# Shaping a minibinder against a bacterial DUF1311 protein

The surface covered by this binder is built from helices, with nonpolar side chains lying among acidic and basic ones. It belongs to the target, a bacterial DUF1311 domain-containing protein.

Target sequence: MAIFSCLSLFGQSVSKHPIDVELDRCLQDSSGQSTAGMRECTYAAMDAWDDAMNKTYVELMMALSPASQDSLRQAQRAWLVFRDSQFALNDQVYMNDLNGTMYHVMASYANMDVVKRRAEELRNMMEIVKLK

Starting minibinder, 70 residues: MARRKKKISQLRRGSSAKQALFEELLEEAFEEFGMTPEELEEFLKNIFEMTEEDEEAFRRAKEEVLRRNR

Structure prediction before any mutation:
């Protein structure tokens, strides 16, 4: 839904998000090629997606009717519960059920992706609300 | 798990990252909704559980936005 708007801006298909660009830069740096470094890069990206999600949440709250604000608040509270449960699942599977330090990097990436997807969901709604 | 939830909000504990977010919101709130910094702060407190660090970051953002222009 928001993809068409992004395409219009630059005559490109959906451009890579700056957070994804910075994650890639971090992972390509020599310090980011160890397992500890990869996890650090991924946690930094997750924190950036959390900020993006919170920014969009505020933008939506400013733009929506009071009834819709209440629905969004309830949805976000439920998502936070889901997030924590999914983090626990990812950590258990990738760090305990699977064997190998590379799976620990996969755990942090999976956790970042939970936050990234929510940020994208809220951004998509905000883009529709903005277009009217 | 509860510690992880707080840690996720706190993973980027650097106040400069939070400050930049609040600067963007301050400008958008004013330009698109006519909200003053005080109105935005109250709005944020109603939708987030703001820590002392968050409030400090918001104060710095307000100062920076005023310094830039305004």

All structures and outcomes here come from computed models of the complex, not from measurement. Each mutant is made from, and compared with, the working design, meaning the best one so far. Substitutions are always in the binder.

## Mutant 1

What do R12F and L25F do together?

Result: The modelled interface deteriorates, and the binder cannot be placed reliably. In the starting design, binder loop residue R12 forms a salt bridge with target D47, while L25 in helix 1 rests against target K55 and V58. Phenylalanine cannot keep the salt bridge and is bulkier than leucine, so either substitution could be responsible.

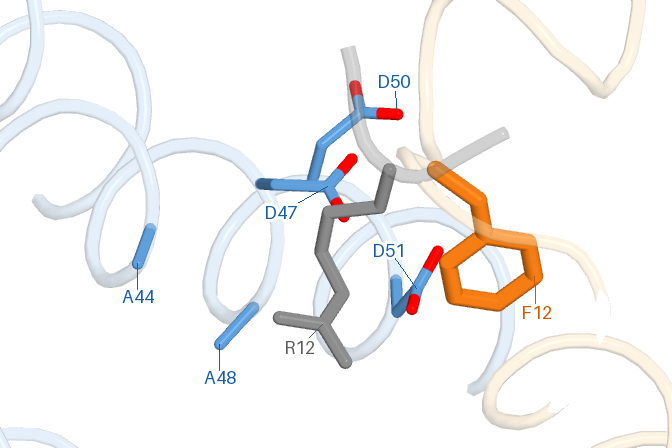
R12F near target D47, D50 and D51, with the old side chain gray, the new one orange and target residues blue. The close-ups each come from a single predicted structure, whose polar contacts are dashed; the text counts only contacts that most of the models share.

## Mutant 2

How does the design respond to I8T, S9P, L25G and I47K?

Result: The modelled interface worsens, leaving the binder's position uncertain. Binder I8 and S9 only graze the target beforehand, but L25 meets target K55 and V58, and I47 in helix 2 covers target Y57, V58 and M61. Removing one nonpolar side chain and charging another plausibly hurts, though no substitution is tested alone.

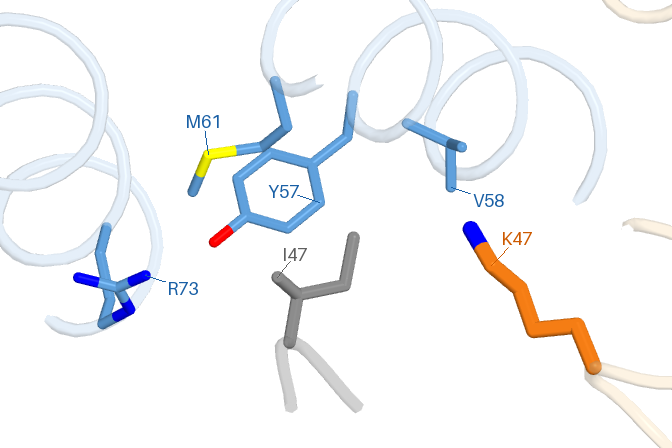
I47K beside target Y57, V58, M61 and R73.

## Mutant 3

What follows from E24Q in helix 1?

Result: The modelled interface deteriorates, and no dependable arrangement emerges. Binder E24 forms a salt bridge with target K55. Glutamine has nearly the same shape without the charge, which suggests that the charge matters.

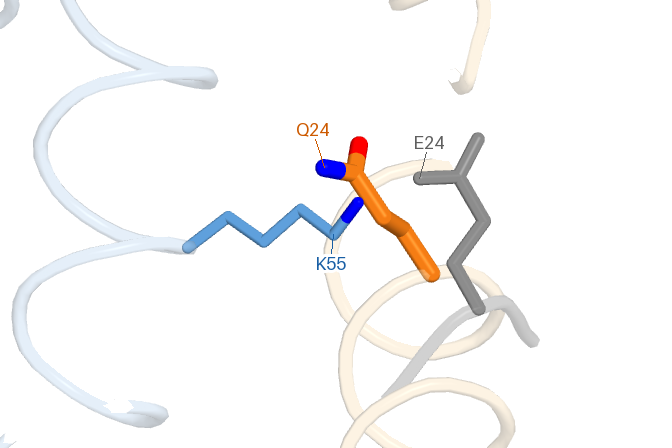
E24Q next to target K55.

## Mutant 4

What happens when E28K is paired with I47W?

Result: The pair gives a poorer modelled interface and no trustworthy placement. Binder E28 in helix 1 lies near the like-charged target E59, so lysine looks attractive on paper. Tryptophan, however, may be too large for the place I47 occupies against target Y57, V58 and M61. The effects cannot be separated.

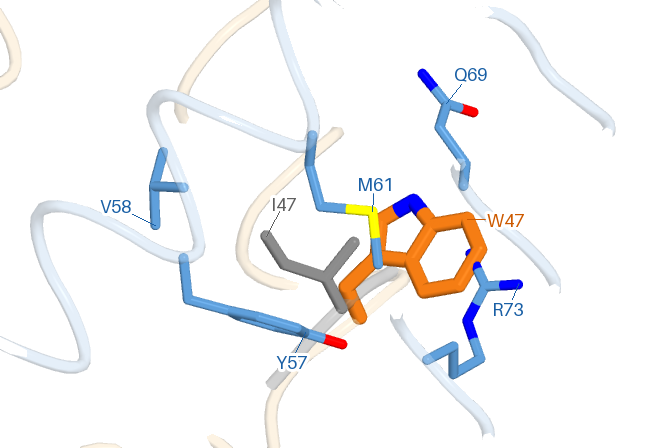
I47W among target Y57, V58, M61, Q69 and R73.

## Mutant 5

How does E24N fare?

Result: Again the modelled interface deteriorates, with the binder's placement in doubt. Asparagine is neutral and shorter than glutamate, so loss of the salt bridge to target K55 is the likely cause.

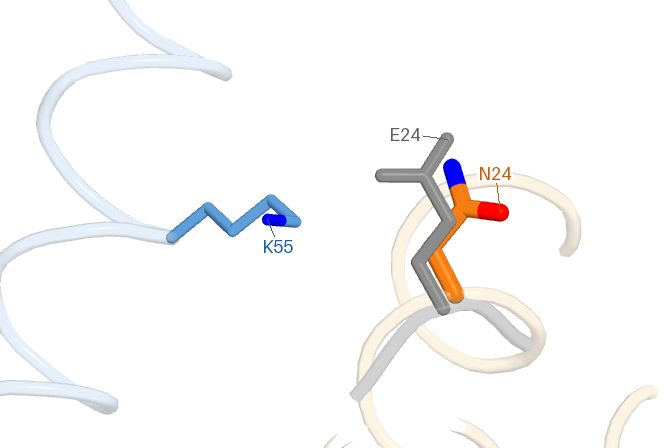
E24N alongside target K55.

## Mutant 6

What does F33Y do in helix 1?

Result: The modelled interface improves, and F33Y enters the working design. Phenylalanine lies against target M62 and A63, while tyrosine keeps the contact with M62. Aromatic rings generally pair well with methionine, but the contacts do not show why the added hydroxyl helps.

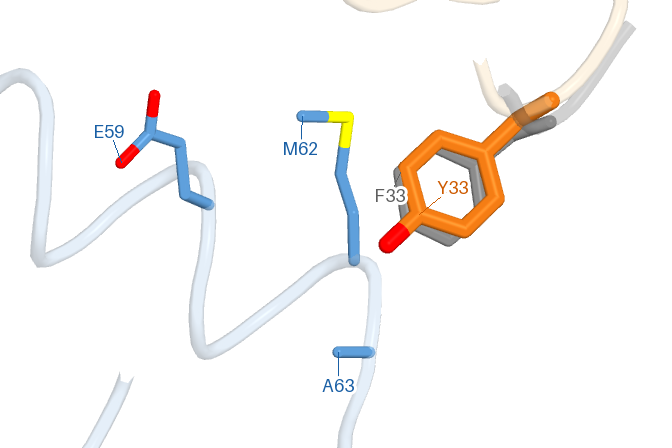
F33Y near target E59, M62 and A63.

## Mutant 7

What comes of the loop substitutions L11M and F48L?

Result: The modelled interface deteriorates sharply. Beforehand, binder L11 has no steady target contact, and F48 lies against target N54, Y57 and V58. The mutant cannot be positioned with confidence, so its contacts offer no explanation, and neither substitution can be blamed alone.

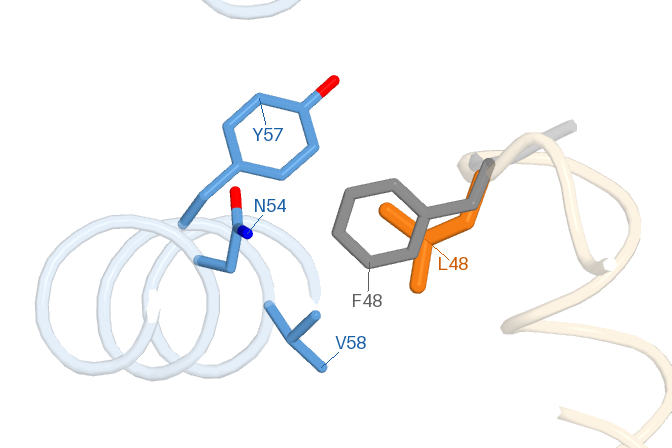
F48L beside target N54, Y57 and V58.

## Mutant 8

What is the effect of E24R?

Result: A large deterioration of the modelled interface follows, with no reliable placement. Arginine replaces the salt bridge partner of target K55 with another positive charge. Likely repulsion, together with the outcomes for glutamine and asparagine, argues for an acidic side chain here.

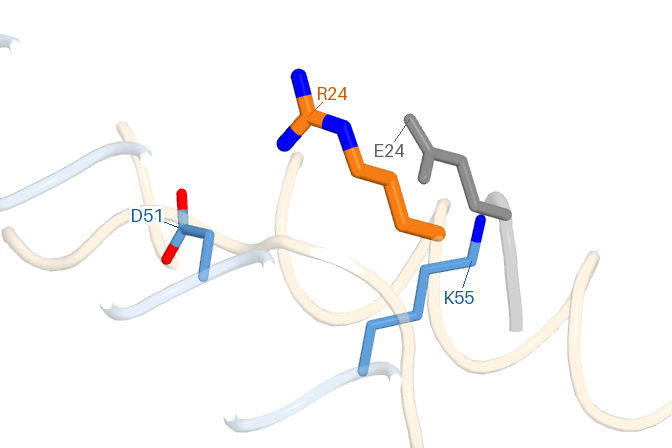
E24R with target D51 and K55.

## Mutant 9

How does I47V in helix 2 play out?

Result: The modelled interface worsens. Valine, one carbon smaller, still meets target Y57 and M61 but loses V58. The binder shifts, bringing its I8 against target Y43, without making up the loss. Isoleucine's extra reach appears useful on this nonpolar patch.

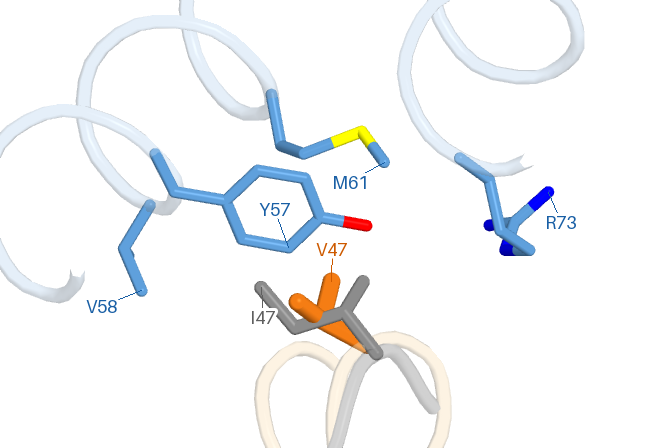
I47V near target Y57, V58, M61 and R73.

## Mutant 10

What do R4D, K6I, Q10E and L40F do as a group?

Result: Together they improve the modelled interface, and all are kept. Binder positions 4, 6 and 40 previously have no steady contact. Now D4 makes a backbone hydrogen bond to target R77, I6 in the same loop nestles against target Y57, Q76, R77 and L80, and F40 in helix 2 reaches target V58 and M62.

In exchange, binder E10 gives up the contact with target D50 and the hydrogen bond to target R83 that Q10 provides. The binder also shifts, its L11 meeting target D50 and its F48 leaving target N54. The added nonpolar packing may outweigh the losses, but the credit belongs to the group.

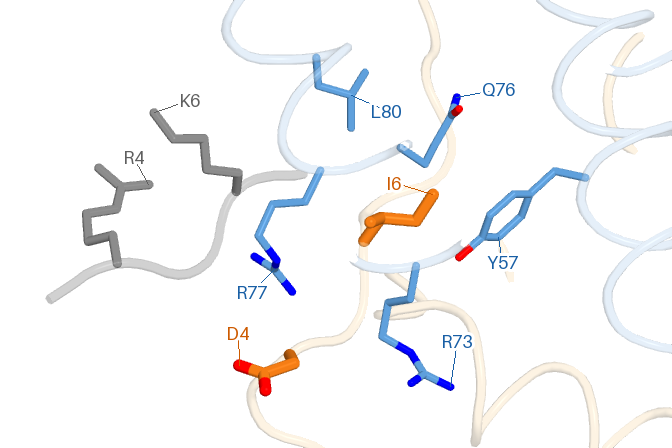
K6I and R4D with target Y57, Q76, R77 and L80.

## Mutant 11

Where do R13L and Y33L lead?

Result: The modelled interface deteriorates. Binder loop residue R13 rests against target D47, whereas L13 only brushes target N54. Binder L33 still meets target M62. Losing a positive charge near an acidic surface, losing the aromatic ring, or both could account for the outcome.

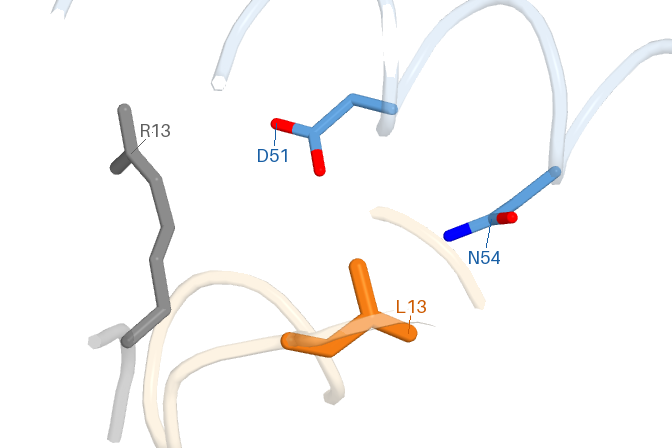
R13L near target D51 and N54.

## Mutant 12

What happens with D4L and S9P?

Result: The modelled interface holds about level, and the working design stays. Binder L4 loses the backbone hydrogen bond to target R77 and just grazes L80, while P9, unlike the serine it replaces, meets target Y43.

As the binder shifts, its L21, E28 and F48 gain contacts with target D51, M62 and N54 respectively, but its I6 leaves target Y57, Q76 and R77. Gains and losses seem to cancel.

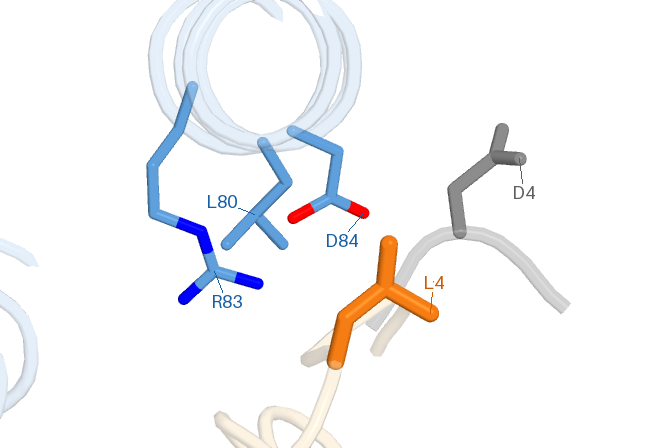
D4L near target L80, R83 and D84.

## Mutant 13

What does F48L do by itself?

Result: The modelled interface improves, so L48 is carried forward. Phenylalanine touches target Y57 and V58, and leucine keeps only Y57, so the contacts do not explain the gain. Mutant 7 includes the same substitution with L11M in an earlier design, which suggests that its effect depends on the rest of the binder.

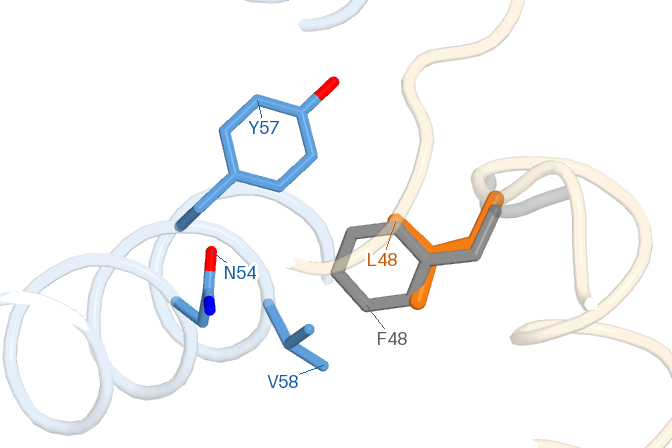
F48L with target N54, Y57 and V58.

## Mutant 14

How do R3Q and Y33W fare?

Result: They leave the modelled interface worse. Binder position 3 has no steady contact either way, and tryptophan meets target M62 and A63 just as tyrosine does at this stage. The larger ring may fit less well, but the contacts reveal no clear cause.

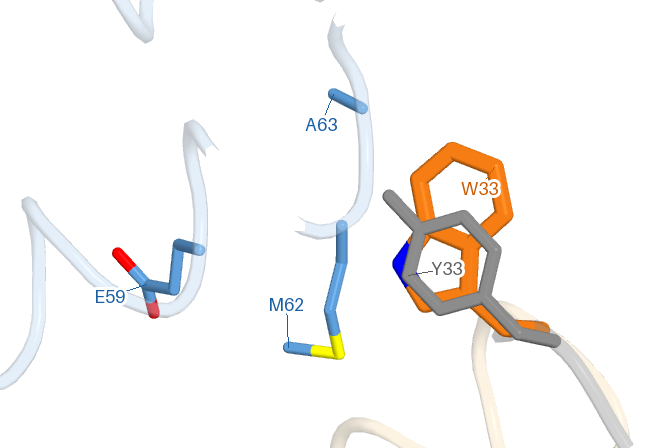
Y33W beside target E59, M62 and A63.

## Mutant 15

What follows from I8L and L48I?

Result: The modelled interface improves, and both join the working design. Each changes side-chain branching without changing size. Binder position 8 goes from grazing target N54 to packing against it, while position 48 loosens its contact with target Y57. Binder S9 also gains a backbone hydrogen bond to target N54 and a hydrogen bond to target R83, so a better-seated loop may be the reason.

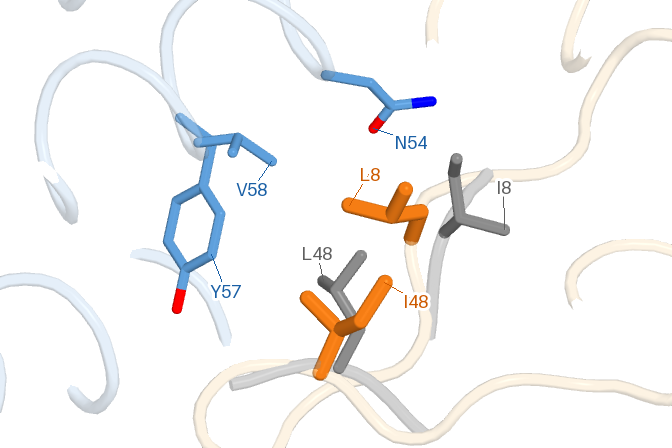
I8L and L48I with target N54, Y57 and V58.

## Mutant 16

What is the combined effect of K5Q, S9N, E10Y and A17H?

Result: The modelled interface deteriorates. Binder S9 hydrogen-bonds to target D50 and R83 and has a backbone hydrogen bond to N54, while N9 only skims these residues. Binder position 5 also loses its backbone hydrogen bond to target R77. Positions 10 and 17 remain in marginal contact, so the lost hydrogen bonds are the likeliest cause.

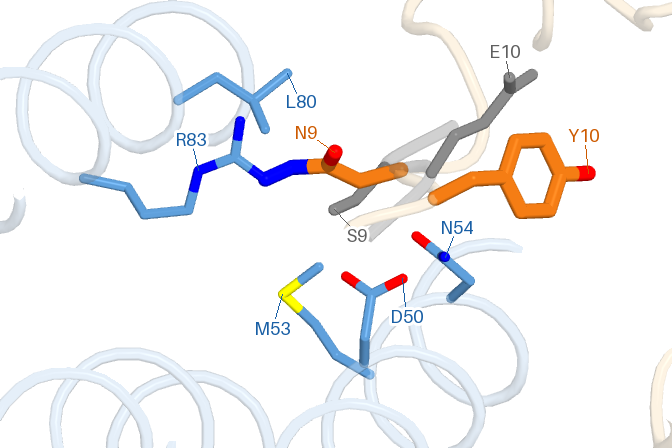
S9N and E10Y near target D50, N54, L80 and R83.

## Mutant 17

How does the design respond to L11M and E41F?

Result: The modelled interface improves, and both are retained. By now binder L11 lies against target M46, D50 and F87, with a backbone hydrogen bond to D50. Methionine instead packs against target D50, R83 and F87, perhaps helped by its flexibility.

Binder position 41 in helix 2 has no steady contact before or after, though an indirect effect is possible. Elsewhere, binder R13 gains a salt bridge with target D51, and binder I48 settles against target Y57.

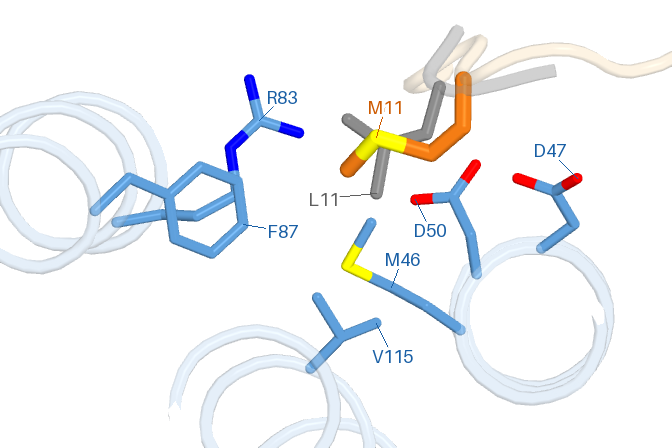
L11M among target M46, D50, R83 and F87.

## Mutant 18

What does L66R do in helix 3?

Result: The modelled interface worsens. Neither side chain makes steady contact with the target, so the contacts give no explanation. An effect on the binder's own fold is one possibility.

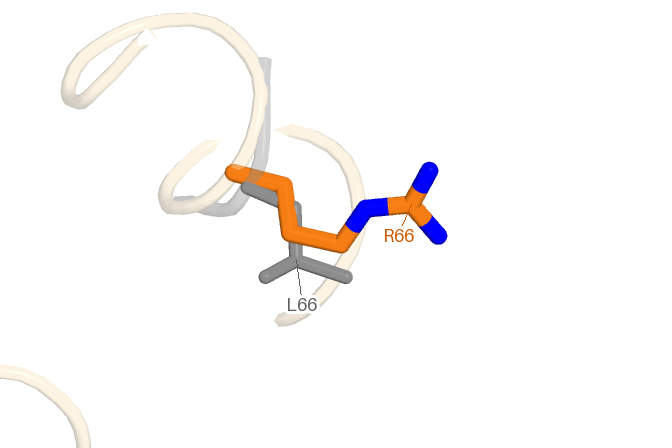
L66R, with no target residue close enough to be drawn.

## The final design

Mutant 17 is the best design overall, with a confidently predicted interface that is greatly improved over the start. It carries R4D, K6I, I8L, Q10E, L11M, F33Y, L40F, E41F and F48I.

Final sequence: MARDKIKLSEMRRGSSAKQALFEELLEEAFEEYGMTPEEFFEFLKNIIEMTEEDEEAFRRAKEEVLRRNR

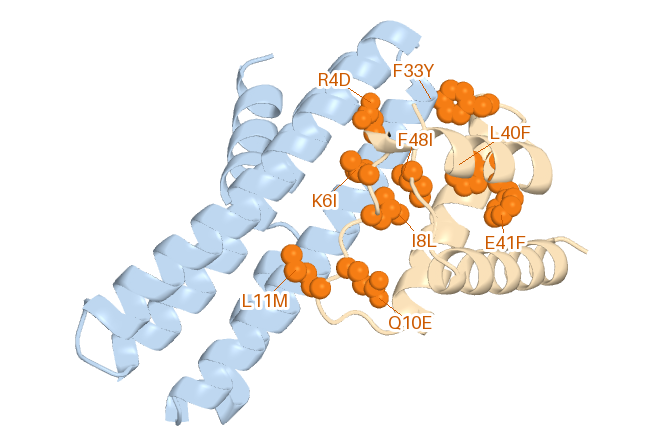
The final complex, with the target pale blue, the binder pale orange and side chains that differ from the start as orange spheres.

## What this target wants from a binder

The predictions favor nonpolar cover over target Y57, V58, M61 and M62, supplied by binder L25, Y33, F40, F43, L44, I47 and I48. Single substitutions favor isoleucine over valine at 47, tyrosine over phenylalanine at 33 and, in a later design, leucine over phenylalanine at 48.

Along the binder's opening loop, the favored designs combine nonpolar side chains at 6, 8 and 11 with a small hydrogen-bonding serine at 9, facing target D50, N54 and R83. Binder D4 adds a backbone hydrogen bond to target R77. These preferences come from grouped substitutions and are less certain individually.

The models also favor complementary charges: binder E24 with target K55, binder R12 with target E40 and D47, and binder R13 with target D51. Their clearest warning is against neutralizing or reversing the charge at 24. More tentatively, they disfavor replacing those arginines with nonpolar residues, putting glycine or phenylalanine at 25, or putting a charged or very bulky side chain at 47.